Shaping a nanobody against an RHS repeat protein

The surface this nanobody covers is a sheet of beta strands bordered by the two acidic ends of the target chain, with both polar and hydrophobic side chains exposed in between. The target is an RHS repeat protein from Pseudomonadota, or possibly one domain of it. Nothing here was made or assayed, so all structures and outcomes are computed.

Target sequence: MDDKYSYDDYYLSYSGARLPLNMVNRLTAEDIHNRNTFFGVNRDEDGRIVLIHKRVYGAIELSHSYSYDAAGRLAGAEIIGADEDGRRLEFGSDGSIISDEEFEPDG

Starting nanobody: QVQLQESGGGLVQAGGSLRLSCAASGSITRIDELTWYRQAPGKQREWVATMNYGPRINYASSVEGRFTLSRDNAKNTVYLQMNSLKPEDTAVYYCNLETFRSSYWGQGTQVTVSS

This is the structural model for those sequences.
Amino acid sequence: MDDKYSYDDYYLSYSGARLPLNMVNRLTAEDIHNRNTFFGVNRDEDGRIVLIHKRVYGAIELSHSYSYDAAGRLAGAEIIGADEDGRRLEFGSDGSIISDEEFEPDG
Amino acid sequence: QVQLQESGGGLVQAGGSLRLSCAASGSITRIDELTWYRQAPGKQREWVATMNYGPRINYASSVEGRFTLSRDNAKNTVYLQMNSLKPEDTAVYYCNLETFRSSYWGQGTQVTVSS
Repeated sequence: MDDKYSYDDYYLSYSGARLPLNMVNRLTAEDIHNRNTFFGVNRDEDGRIVLIHKRVYGAIELSHSYSYDAAGRLAGAEIIGADEDGRRLEFGSDGSIISDEEFEPDG
Repeated sequence: QVQLQESGGGLVQAGGSLRLSCAASGSITRIDELTWYRQAPGKQREWVATMNYGPRINYASSVEGRFTLSRDNAKNTVYLQMNSLKPEDTAVYYCNLETFRSSYWGQGTQVTVSS
């Protein structure tokens, strides 16, 4: 029973508006075989989220990637939501947003 | 747009090795997920291996332990190292790139493993 997706964890949704997204309603890999929509999440060695995809009928409809500084604080995010162009964020060591740029997703 | 070019296929004896490349070019902002598939004559396309932006790499059970994905971000290229090749690995190998709402395919590269 091979599964092409290479995610560490699966979720039904997220809550709130903070970054990284607070993923909720954990799903098993078996659960996703019966769903058209789910979130896939990958983590680094310390368990921090580095990638979130929302999959809708196989397509990536939401994509977040995160980077962290040496102290483990959120340093950067690239986010593409269903309703918006891409956003590239950089964070200062105090958690403030120090850069917020729009970019066009591929195509 | 994005263009994918597979290379590295060829004829090899069983037990041998090949390294396939998938080079991405064009207007690429970010590679979210790259997958190798293969298709043998008369059969359905089969998933082989997937990597995405995170560190996780997932392999089909038929190739795990023998095939290794890696990437060279400076060259926008993903490699599939194929060791201990078997005749049943004979197929056209395709790379697939998933980005936000878009999916791109290469033209394929033939791998033939003789006994």

Residues are numbered sequentially along each chain, with no antibody scheme. Initially, the binder's CDR1 lies across the sheet, CDR2 and the framework hold the target's N-terminal stretch, and CDR3 sits between the target's I60 and its C-terminal tail. Each candidate adds mutations to the running best and is compared with it.

The first candidate, R30N+P55Y, is predicted to weaken binding. In CDR1, R30 forms a salt bridge with the target's E78 and hydrogen bonds to its S63 and S65, while P55 in CDR2 only grazes the target. The variant has no reliable modelled pose, so the cause is uncertain.

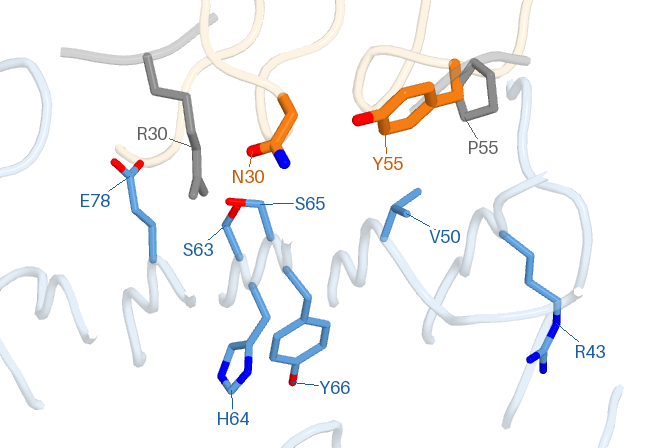
R30N+P55Y overlaid on the earlier pose near target R43, S63, S65 and E78, with old side chains gray, new ones orange and target residues blue. Here and below, any dashes link polar atoms that lie close in one sampled model; a bond that most other predictions lack is treated as absent in the text.

With N58K+F100I, predicted binding is much stronger. In CDR2, K58 keeps the asparagine's hydrogen bonds to the backbone of target D3 and Y5 and adds a salt bridge to D3. In CDR3, I100 still touches target E61 and I80 but trades G81 and P105 for I60 and L62. A branched aliphatic side chain plausibly suits this hydrophobic patch, though either mutation could be responsible. Both are carried forward.

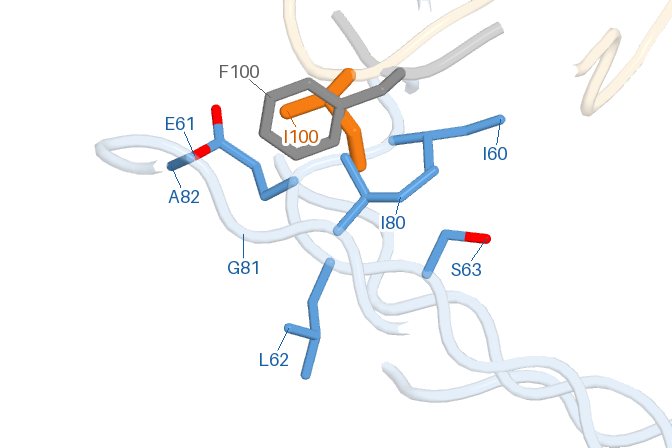
F100I beside target I60, E61, L62 and I80.

T29S+S103E ranks far lower, and no dependable pose emerges. The binder's T29, in CDR1, had been hydrogen bonding to the backbone of target E104 and P105, while its S103, in CDR3, had no stable contact. Adding negative charge near an acidic tail may be unfavorable, as may losing threonine's methyl group.

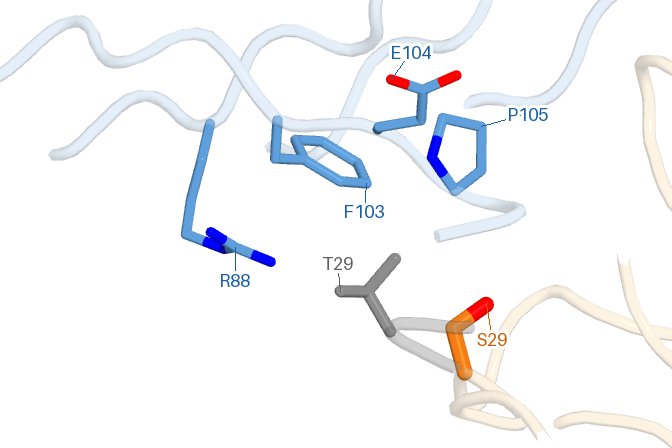
T29S overlaid on the earlier pose near target F103, E104 and P105.

E33H+T99S is predicted to impair binding severely. The binder's E33, in CDR1, forms salt bridges with both K4 and R55 of the target, whereas the mostly neutral histidine makes no lasting contact. In CDR3, S99 keeps threonine's hydrogen bond to target D106 but loses the packing. The broken charge pairs seem the likelier cause.

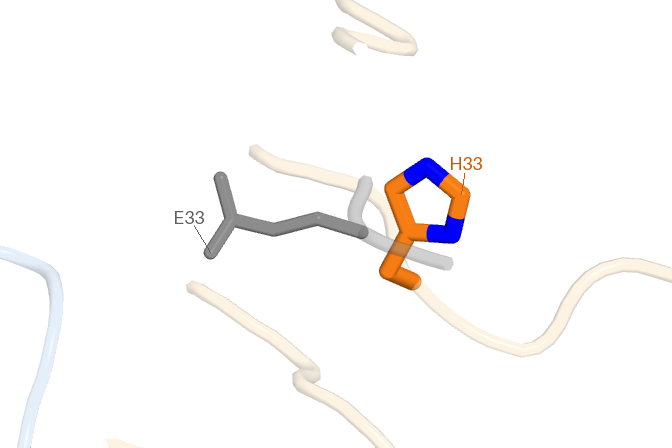
E33H, with the old binder laid onto the new pose and no target residue close enough to draw.

Predicted binding is weaker for R30H+D32Y, both in CDR1. H30 gives up arginine's polar contacts and rests against the target's F103 and P105. Y32 replaces aspartate's hydrogen bonds to target H53 and S63 with packing against I60, S63 and I80. Two rings apparently do not make up for the lost polar network.

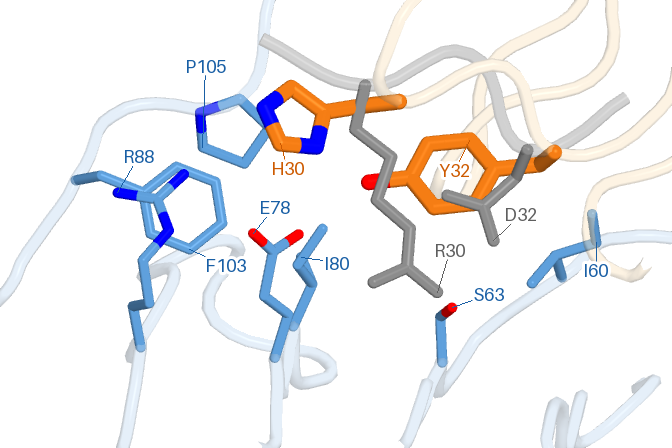
R30H+D32Y among target I60, S63, E78, I80 and F103.

D32L+I57K leaves predicted binding about the same, so the running best stays. L32 also drops aspartate's hydrogen bonds and leans on target I60 and S63, which suggests that modest hydrophobic contact is a fair exchange. Binder position 57, in CDR2, has no consistent contact before or after.

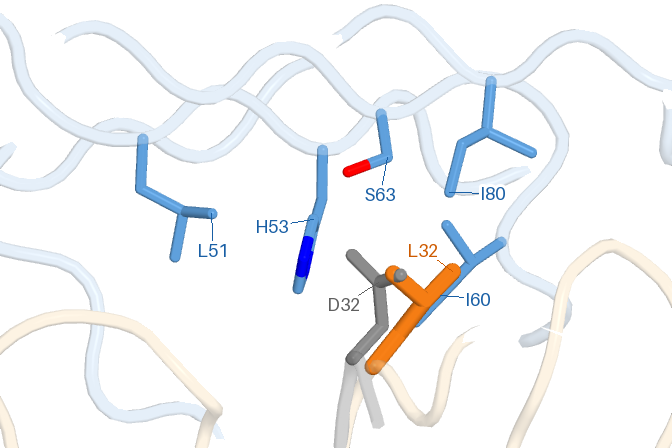
D32L near target H53, I60 and S63.

Y59H+I100D is predicted to diminish binding sharply, and the variant cannot be placed with confidence. The binder's Y59, in CDR2, had no regular contact, but I100 lay against target I60, E61, L62 and I80. Aspartate would put a charge among hydrophobic side chains and next to a glutamate, a plausible source of the loss.

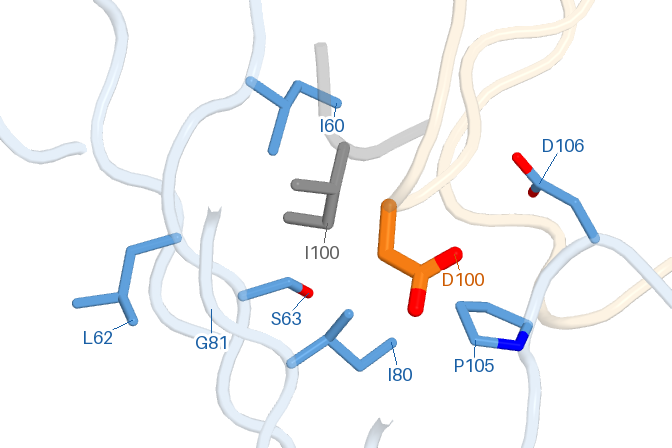
I100D overlaid on the earlier pose near target I60, L62 and I80.

D32L+G54I ranks higher and becomes the running best. L32 again meets target I60 and S63. In CDR2, G54 hardly reached the target, while isoleucine fills out against its N42 and L51. Since D32L made little difference alongside I57K, this added packing is the likelier source of the gain.

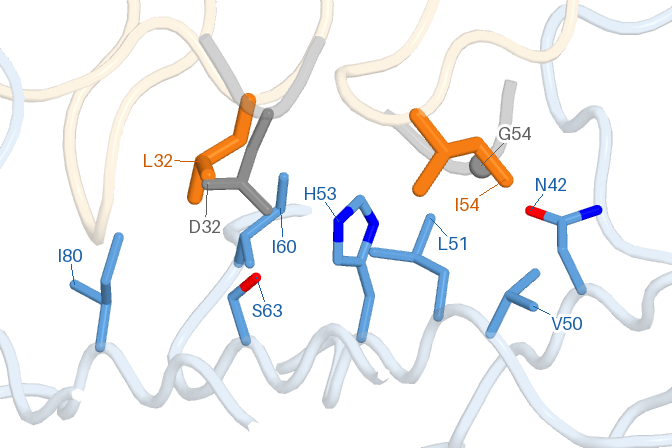
D32L+G54I with target N42, L51, I60 and S63.

R30V+Y53Q is predicted to strengthen binding. By now the binder's R30 has lost its hydrogen bond to target S63 and, though still paired with E78, sits near the like charge of R88. Valine removes that repulsion, keeps contact with target I80 and F103, and makes a backbone hydrogen bond to P105. In CDR2, Y53 merely brushed target E78, whereas Q53 hydrogen bonds to target H53, S63 and S65. Glutamine seems to take over the polar partners that binder positions 30 and 32 once held. Both mutations join the running best.

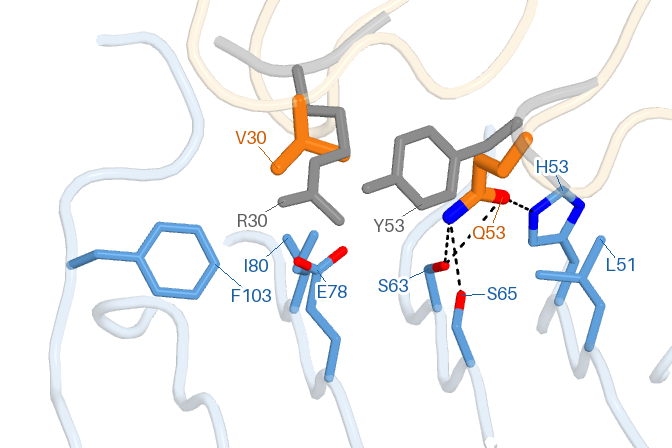
R30V+Y53Q facing target H53, S63, S65, I80 and F103.

Predicted binding barely changes with I54V+K58I, which is not adopted. V54 still covers target N42 and L51 and also touches V50. I58 loses lysine's salt bridge and hydrogen bonds but lies along target K4, Y5 and S6. The pairing with D3 therefore looks replaceable, at least in this combination.

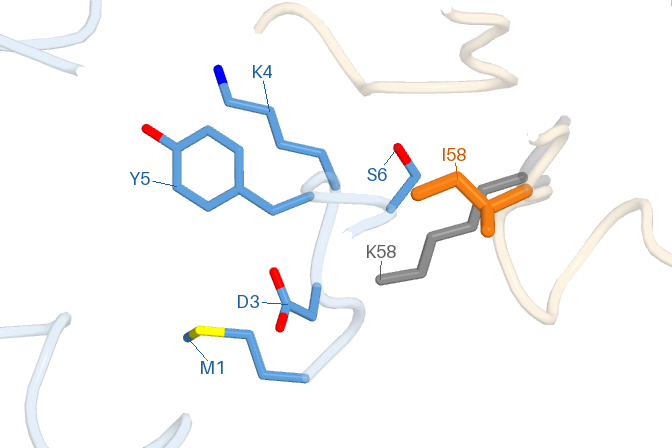
K58I along target D3, K4, Y5 and S6.

I28L+L32F, both in CDR1, ranks lower. Binder position 28 loses only a glancing contact with target D106. F32 shifts from the target's I60 to its S63 and I80, and the binder's V30 loses its backbone bond to P105. A ring at position 32 may nudge the loop out of place.

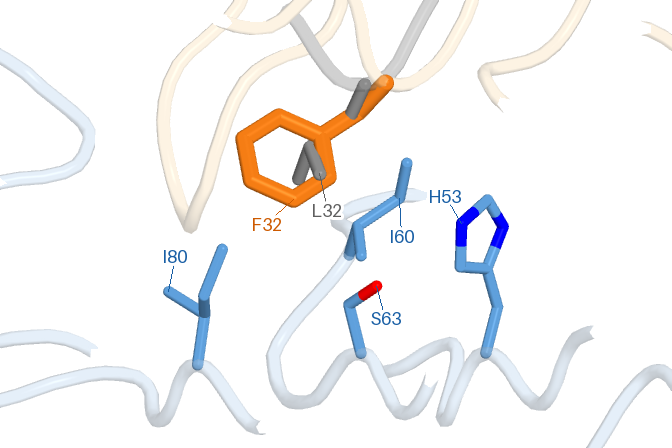
L32F near target I60, S63 and I80.

For E33W+R56E, predicted binding is far weaker. W33 contacts target Y7, L51 and H53 but forfeits both salt bridges. In CDR2, R56 had paired with target D8, and glutamate now puts a like charge beside it, despite a hydrogen bond to N42. Both mutations undo charge pairing, so their shares cannot be separated.

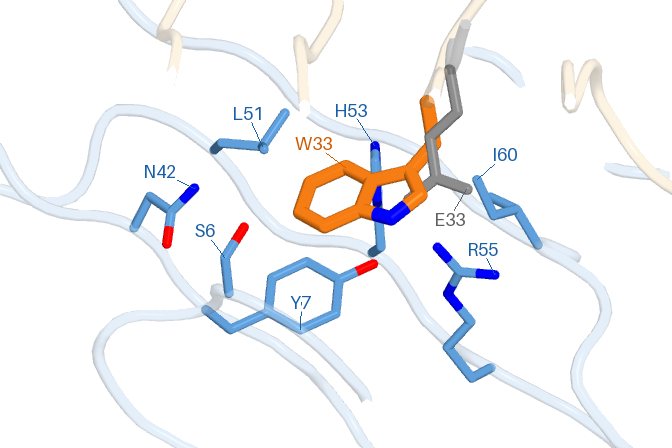
E33W among target Y7, L51, H53 and R55.

R56K+Y104R is predicted to weaken binding. K56 preserves the salt bridge to target D8 but lacks arginine's packing against N42 and its hydrogen bond to the R43 backbone. In CDR3, position 104 loses a marginal contact with target D106. Arginine's broad guanidinium group may offer more at position 56 than charge alone.

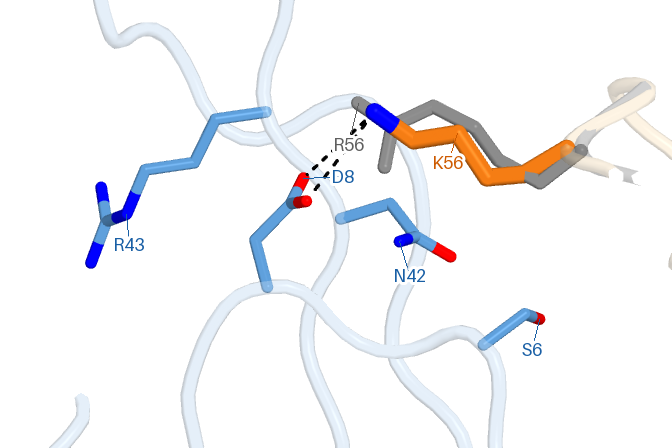
R56K near target D8, N42 and R43.

T29F+R101Y ranks much lower and yields no trustworthy pose. T29 had nestled against the target's F103 and P105. In CDR3, R101 had hydrogen bonded to the backbone of target A82 and E84 and formed a salt bridge with E104. Tyrosine cannot supply that charge, and phenylalanine may crowd the tail.

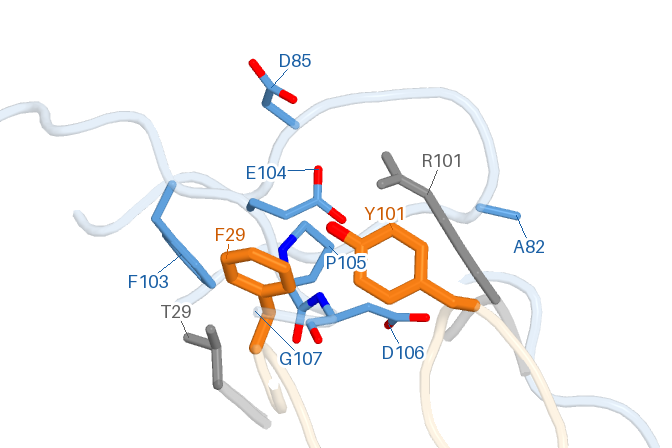
T29F+R101Y overlaid on the earlier pose near target A82, F103, E104 and P105.

L32W+T50E is predicted to impair binding greatly, again without a convincing pose. L32 had touched target I60, and T50, in CDR2, target K4. Glutamate might seem a natural partner for that lysine, but acidic D2 and D3 precede it. Tryptophan may also be too large, in keeping with the other rings at position 32.

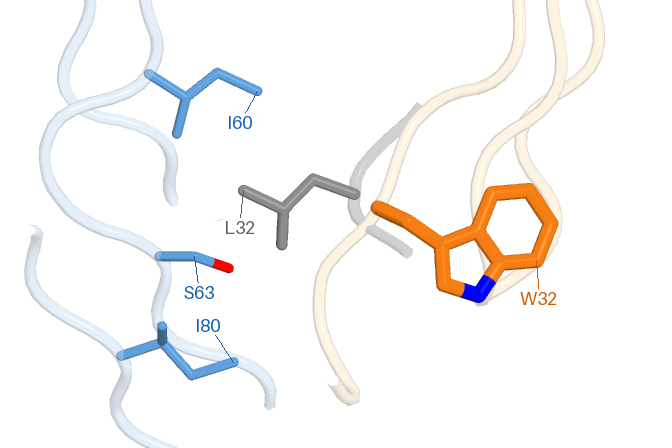
L32W overlaid on the earlier pose near target I60, S63 and I80.

K58L+T99I is predicted to diminish binding. Of lysine's contacts, L58 retains only target S6. I99, having no hydroxyl, loses the hydrogen bond to target D106 and just skims I60. Since an aliphatic residue at position 58 was tolerated earlier, T99I is the stronger suspect, though leucine's sparser packing could contribute.

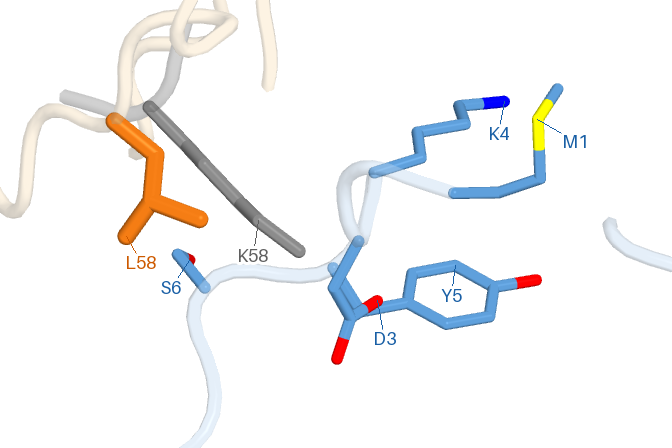
K58L beside target D3, Y5 and S6.

The best design overall is the one reached with R30V+Y53Q, carrying R30V+D32L+Y53Q+G54I+N58K+F100I in total. It ranks far higher than the start, and its interface is modelled with confidence.

Final nanobody: QVQLQESGGGLVQAGGSLRLSCAASGSITVILELTWYRQAPGKQREWVATMNQIPRIKYASSVEGRFTLSRDNAKNTVYLQMNSLKPEDTAVYYCNLETIRSSYWGQGTQVTVSS

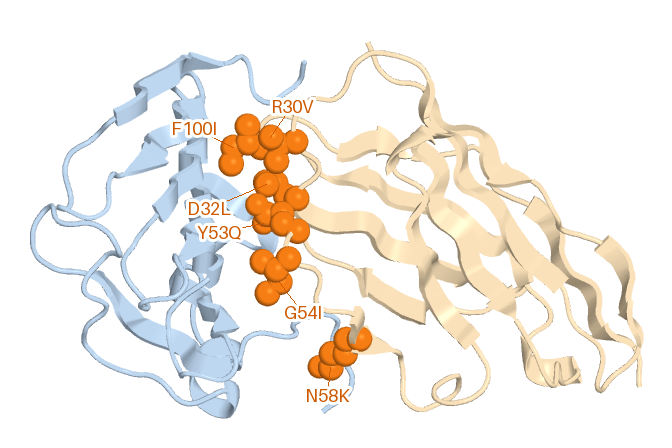
The final complex, with the target pale blue, the binder pale orange and side chains that differ from the start as orange spheres.

Since every mutation came with a partner, the lessons for single positions are inferences. The predictions favor aliphatic side chains on the target's hydrophobic spots: binder I100 on I60, L62 and I80, V30 on I80 and F103, L32 on I60, and isoleucine or valine at binder position 54 on L51. Between these, binder Q53 supplies neutral hydrogen bonds to the target's H53, S63 and S65.

Around the rim, the predictions favor matched charges: binder E33 for target K4 and R55, R56 for D8, and R101 for E104, with the pairing of K58 and D3 more optional. Threonines at binder positions 29 and 99 help hold the target's tail. The changes to avoid appear to be aromatic rings at position 32, removal of the acid at 33, and new acids at 56, 100 or elsewhere near the target's acidic ends.